# Minibinder design against a DUF3102 domain-containing protein

The target is a DUF3102 domain-containing protein from Hyphomicrobiales, and the sequence used may cover just one domain. Its binding site is a largely hydrophobic helical surface, bordered by loops and a few polar and charged residues.

Target sequence: MQLAAESIIEVGRELIEQQASLGRGSFLAWIEAEFSMSQRTAYNFMAVHKKFGNKVATVASLPPTALYALAAPSTPDSIREELVAKMATSWQTASPRRPLSPLAAQSERYSE

Starting binder, 83 residues: SRAGQALGAFLVAFQQGMDLDEVERNYPEEYRLMARFMTPDEARRARRLFAEVKRTRGDASPAQYRRFLDILGPTHDRVAAAR

Predicted structure:
């Protein structure tokens, strides 16, 4: 079962708050020791919250790997919005399928 | 849906600096679906674009992202409209 976009966004929010509370060095140690989560995964979740925290319903149907790609800092804002609109519309008009398997396998290198 | 899933796979591959041969190997179902609905011109432009971005290891410029959308957006729409 793939994580829901809502859960990724909420964990991202919590991670941002913990980073602010702990400071960068303590935050990274905390993630590794307590969360069994790679730094890459944590930063992906945080990026998703930063980009989509105020538009959860718009991205709710997107798989995690698409969310990470769309949230990447290198993706221009206008391009991100156009891609989200196409992907979300496509999923709303057809039955959902299971998440992209190659995308999930690809993320293993980042302790996903 | 298949169309959104396929567009997402191409975006991930683009950002990872894959050329289209690598996309075909790593995302065969998504590749086959999108390639079926590309015009010959779109296929040539996509191959050139992905090769360019591979040379910079996925570090695409805003103009290259615009080209991605201009090629793969209409392709996605054709996939989504197919029954």
């Amino acid at each position: 079962m793939q994580l829901a976009a809502e859960s990724i966004i909420e964990v991202g929010r919590e991670l941002i708050e913990q980073q602010a509370s702990l400071g960068r060095g303590s935050f990274l140690a905390w993630i590794e020791a307590e969360f069994s989560m790679s730094q890459r995964t944590a930063y992906n979740f945080m990026a998703v919250h930063k980009k989509f925290g105020n538009k959860v319903a718009t991205v709710a149907s997107l798989p995690p790997t698409a969310l990470y790609a769309l949230a990447a800092p290198s993706t221009p804002d206008s391009i991100r919005e156009e891609l989200v609109a196409k992907m979300a519309t496509s999923w709303q008009t057809a039955s959902p399928r299971r998440p992209l398997s190659p995308l999930a396998a690809q993320s293993e290198r980042y302790s996903e | 849906s298949r169309a959104g899933q396929a567009l997402g796979a191409f975006l991930v591959a683009f950002q990872q600096g894959m050329d289209l041969d690598e996309v075909e190997r790593n995302y065969p179902e998504e590749y086959r679906l999108m390639a079926r609905f590309m015009t010959p011109d779109e296929a040539r432009r996509a191959r050139r674009l992905f090769a360019e971005v591979k040379r910079t290891r996925g570090d695409a410029s805003p103009a290259q992202y615009r080209r991605f959308l201009d090629i793969l957006g209409p392709t996605h729409d054709r996939v989504a409209a197919a029954r």

All structures and binding effects here are model predictions, and experiments might show something different.

The starting binder engaged mainly through helices 1 and 5. On helix 1, L7 and L11 covered the target's A69, L70, L83, K86 and M87. On helix 5, Y65 and L69 flanked the target's I79, while R66 and D77 formed salt bridges with its E82 and K86. Each variant was built on the best design so far and compared with it, and its changes were carried forward only where stated.

## The binder's contacts near target M87 and K86

The Q5Y/G8F variant had a looser predicted hold on the target than the starting design. Binder Q5 had rested against target L100, and G8 had only grazed M87. The new tyrosine reached the target's W91, P96 and L100, and the phenylalanine its T65, A66, M87, W91 and L100. However, binder L11 traded target A69 for M87, and binder Y65 lost its hydrogen bond and packing with target S74. The added bulk may have disturbed better contacts elsewhere.

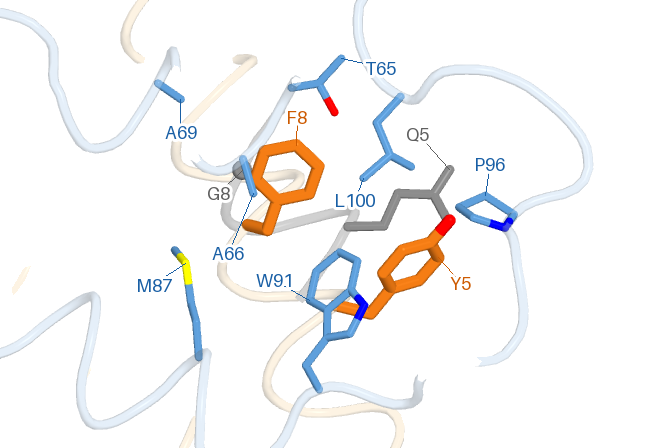
G8F and Q5Y near target T65, A66, M87, W91, P96 and L100, with old side chains in gray, new ones in orange and target residues in blue. Only one of the repeated predictions is pictured each time, with dashes for its possible hydrogen bonds; the description keeps to bonds found in a majority of the models.

For A9L/G73L, predicted affinity declined sharply, and the complex could not be modelled reliably. Binder A9 had made no steady target contact, and G73 had just brushed target K86. A leucine may not fit where glycine left room beside that lysine, though either change could have been responsible.

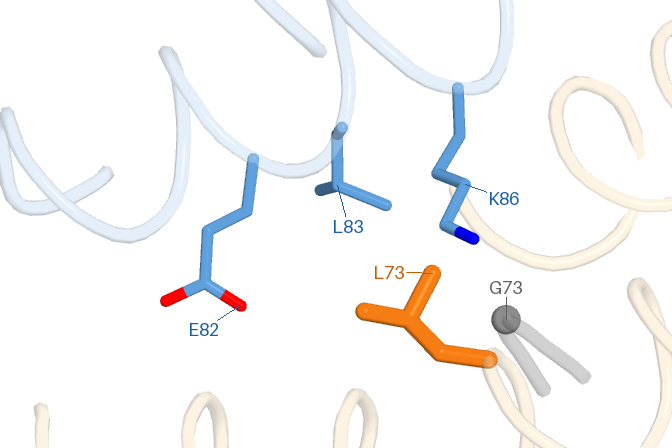
G73L beside target E82, L83 and K86.

With A3L/L7N, association was predicted to be strongly disfavored, again without a dependable binding arrangement. Binder A3 had been marginal, near target S90, whereas L7 had lain against L83, K86 and M87. Putting a polar amide on that greasy surface is the likelier cause, but it was not tested alone.

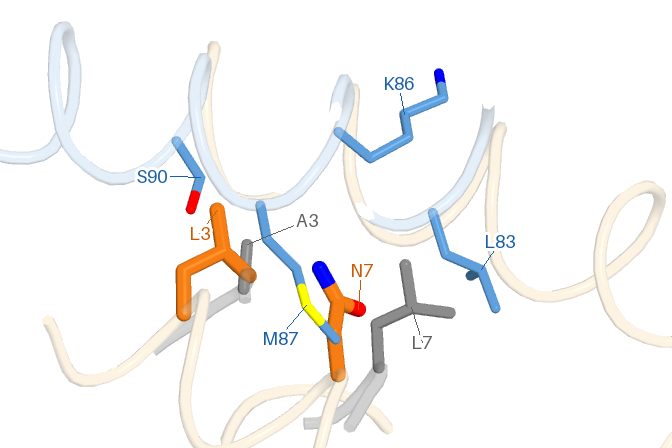
L7N and A3L near target L83, K86, M87 and S90.

## The surface around target A69 and T75

L11F gave a firmer predicted hold and was carried forward. The phenylalanine kept the leucine's contacts with target A69, L70 and L83 and extended to T75. A broad, flat ring probably filled this hydrophobic space more completely.

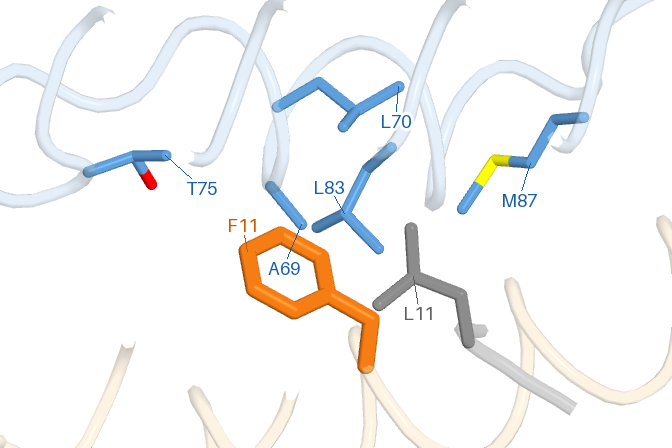
L11F among target A69, L70, T75, L83 and M87.

Q15R improved the predicted affinity and joined L11F in the best design so far. The glutamine had hydrogen-bonded to target T75 and the backbone of A69. Arginine gave up the backbone bond but still lay against A69, and it bonded to both S74 and T75. Its length and multiple donors seem to suit this polar loop. The backbone of binder G4 also regained a hydrogen bond to target S90 seen in the starting design.

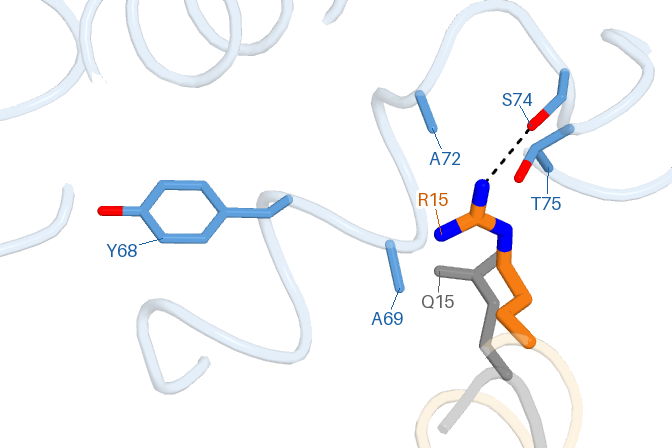
Q15R near target Y68, A69, A72, S74 and T75.

For the binder carrying Y65W, association was strongly disfavored in the prediction. The tyrosine had spanned target S74, T75, P76 and I79, but tryptophan kept only P76 and I79. The binder shifted, and its L69 lost contact with target K86. The double ring was probably too large to sit along this loop.

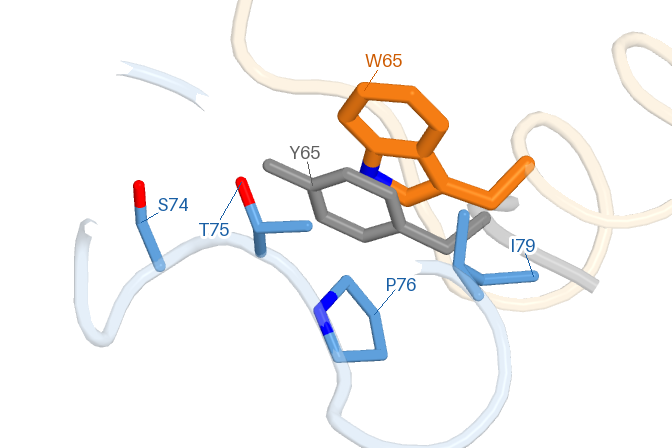
Y65W beside target S74, T75, P76 and I79.

The Q5L/F11K variant's predicted hold was far looser, and no trustworthy placement emerged. Binder Q5 had only skimmed target W91, while F11 had been nestled among A69, L70, T75 and L83. Burying a charged lysine there would be costly and plausibly explains the result, although Q5L may have contributed.

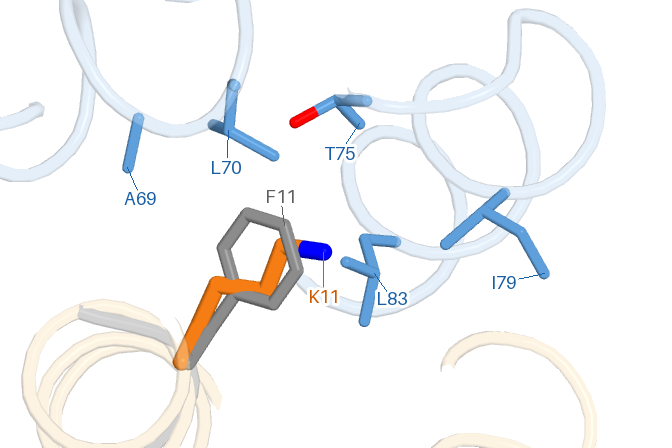
F11K, with the variant overlaid on the earlier design's pose, near target A69, L70, T75, I79 and L83.

With F11M, predicted affinity fell steeply. Of the ring's target partners, methionine retained only L83, and binder Y65 also lost target T75. Hydrophobicity alone was evidently not enough, perhaps because a slim, flexible chain cannot cover the same area.

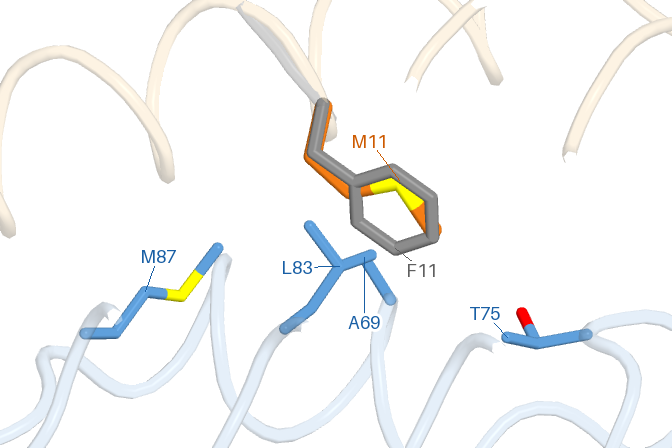
F11M near target A69, T75, L83 and M87, with the old binder overlaid on the new pose.

Association of the F11I variant was predicted to be heavily disfavored. Isoleucine likewise touched only target L83, the binder moved, and its G4 lost the backbone bond to target S90. This shorter side chain, branched near the backbone, apparently could not bridge across to target A69 and L70.

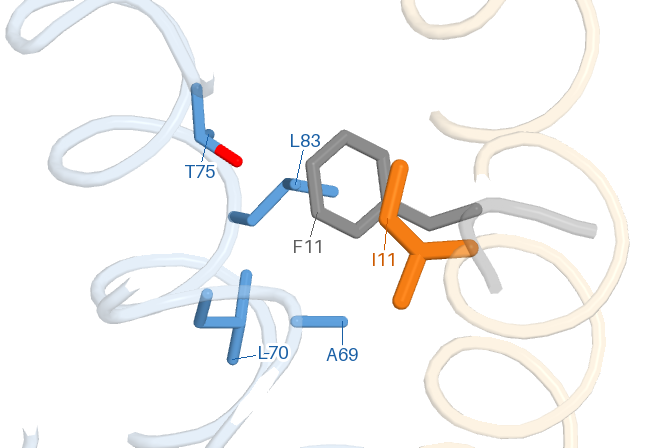
F11I near target A69, L70, T75 and L83.

## The rim of the interface

R66I loosened the predicted hold. The arginine's salt bridge with target E82 was replaced by a glancing contact with I79. Binder L69 also lost target L83, and the bond from binder G4 to target S90 disappeared. A long, positive side chain seems better matched to this acidic edge than a short hydrophobic one.

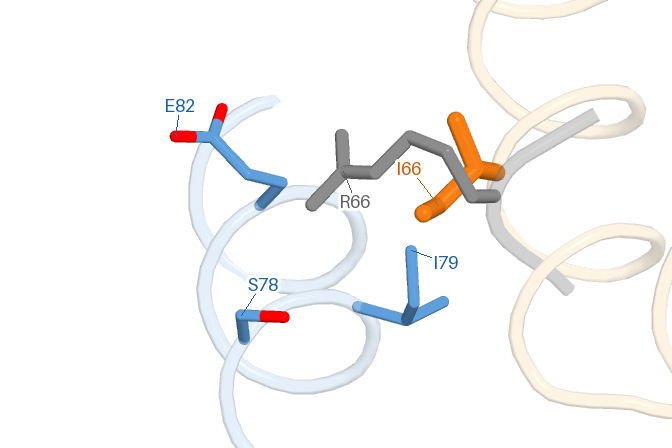
R66I near target S78, I79 and E82.

For Q5D/G8S, predicted affinity improved, and both changes were added to the best design so far. Serine made real contact with target M87, which glycine had only grazed, while binder position 5 swapped a faint touch on target W91 for one on L100. The binder shifted, losing the hydrogen bonds from its G4 and H76 to target S90 and the contact between its F11 and target T75. A small side chain at position 8 may fill a gap without crowding it, but the contacts do not clearly explain the gain or separate the two changes.

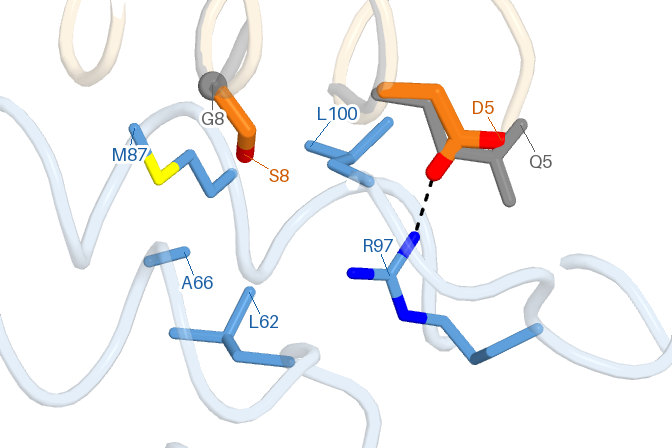
G8S and Q5D near target L62, A66, M87, R97 and L100, with the old binder overlaid on the new pose.

With Y27F, predicted association was on par with the best design so far. This binder loop residue had leaned on target P102. Phenylalanine made no steady contact and the pose shifted, suggesting that the proline contact contributed little.

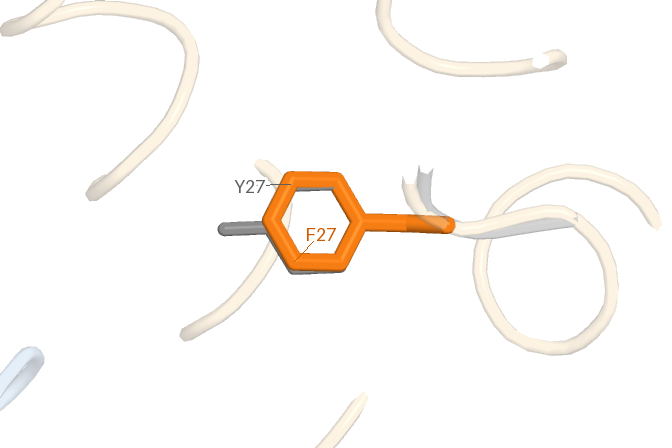
Y27F, with the old binder overlaid on the new pose and no target residue close enough to be drawn.

## Helices 1 and 5 around target I79 and L83

R15A/L69F left the predicted hold much looser, with no credible model of the complex. Binder R15 had contacted target A69 and hydrogen-bonded to S74, and binder L69 had sat among target I79, E82, L83 and K86. Alanine cannot supply that side-chain bond, and phenylalanine needs more room than leucine, so this variant could not distinguish the two possible causes.

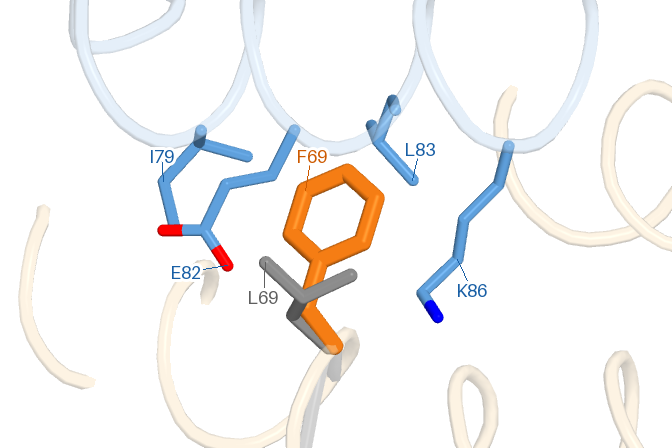
L69F, with the variant overlaid on the earlier design's pose, near target I79, E82, L83 and K86.

For D5G/Y65F, predicted affinity held steady. Glycine dropped the aspartate's faint contact with target L100. Phenylalanine preserved the tyrosine's contacts with target S74, T75, P76 and I79, and binder F68 picked up target L83. Unless the changes offset each other, neither the aspartate nor the tyrosine's hydroxyl mattered much, and a six-membered ring sufficed at binder position 65.

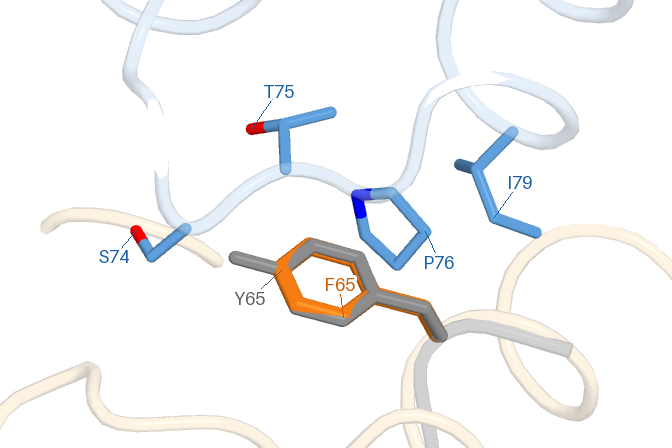
Y65F beside target S74, T75, P76 and I79.

When F11M was tried on the design now containing Q5D/G8S, predicted association was strongly disfavored. The ring had touched target A69, L70, L83 and M87, and methionine kept only A69 and L83. Binder H76 regained its hydrogen bond to target S90, but binder Y65 lost target S74. In both backgrounds, methionine seemed to leave this space underfilled.

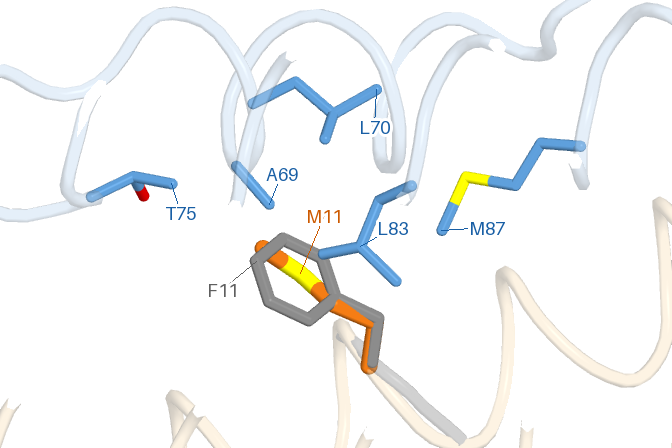
F11M among target A69, L70, T75, L83 and M87.

## The binder's loop and hydrophobic helix contacts

The Y27I variant's predicted hold was neither firmer nor looser. Contact with target P102 vanished and the binder shifted, while its R66 gained contact with target I79. As with phenylalanine here, giving up the proline appeared to cost little.

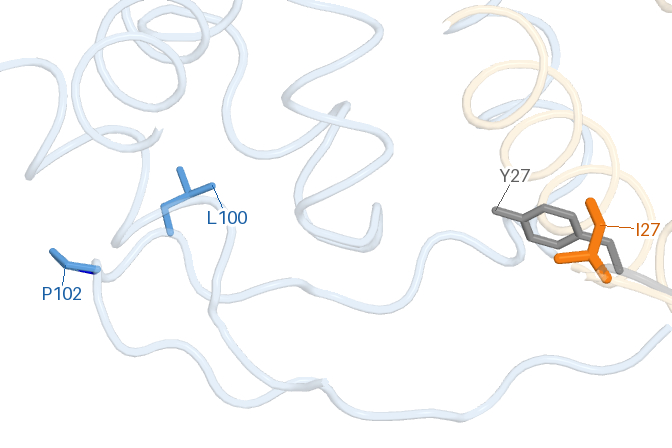
Y27I near target L100 and P102.

With V12G, predicted affinity dropped substantially. The valine had rested on target T65 and A66, and glycine made no steady contact. As the binder moved, its Y65 lost target S74 and T75, and its H76 lost a hydrogen bond to the backbone of target K86. The valine probably helped set the angle of binding, and glycine may also have destabilized helix 1.

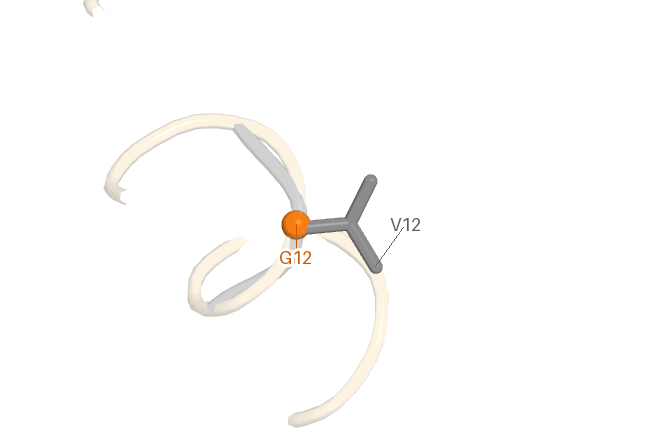
V12G, with the old binder overlaid on the new pose and no target residue close enough to be drawn.

For L69F on its own, association was predicted to be strongly disfavored, and the binder could not be placed reliably. The leucine's slot among target I79, E82, L83 and K86 is probably too tight for a rigid ring. This change could account for the R15A/L69F result by itself, so the effect of R15A remained unknown.

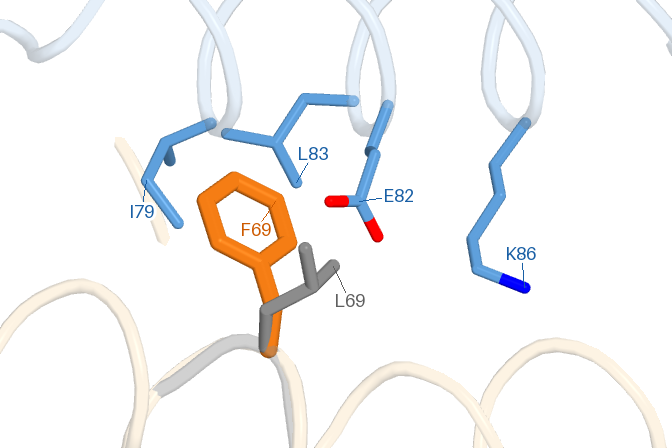
L69F near target I79, E82, L83 and K86, with the variant overlaid on the earlier design's pose.

## What the target wants from a binder

The best design overall carried Q5D/G8S/L11F/Q15R. It was predicted to bind far better than the starting design, and its interface was modelled with confidence.

Final binder: SRAGDALSAFFVAFRQGMDLDEVERNYPEEYRLMARFMTPDEARRARRLFAEVKRTRGDASPAQYRRFLDILGPTHDRVAAAR

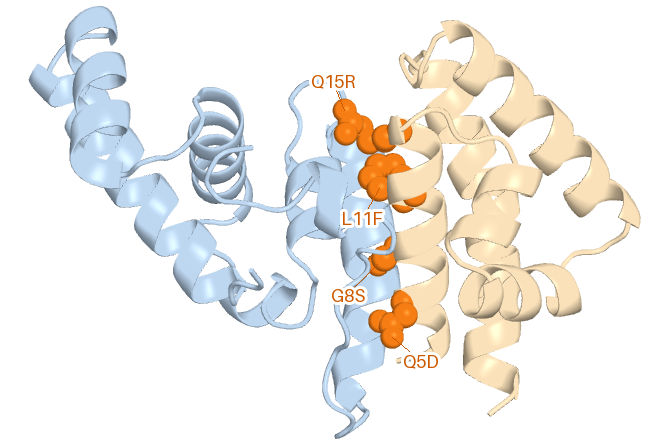
The whole final complex, with the target in pale blue, the binder in pale orange and side chains that differ from the start as orange spheres.

On binder helix 1, the predictions favor phenylalanine at position 11, against target A69, L70, L83 and M87. Leucine did less well there, and methionine and isoleucine did far worse than the ring. They also favor valine over glycine at 12, against target T65 and A66, and arginine over glutamine at 15, reaching target S74. Leucine at 7 and a small residue such as serine at 8 appear to suit the surface around target M87, though that evidence came from paired changes.

On helix 5, the predictions favor tyrosine, or probably phenylalanine, at 65 along the target's S74–I79 stretch, arginine at 66 facing target E82, and leucine at 69 beside target I79 and L83. Binder H76 and D77 engaged target K86 but were never varied. Binder position 27 tolerated both replacements, and position 5 seemed to contribute little.

The predictions argue against tryptophan at binder position 65 and phenylalanine at 69 and, less certainly, against polar or charged residues at 7 and 11 and bulk at 8 or 73. Side chains matched in shape and charge to each part of the site fared better than bulk added indiscriminately.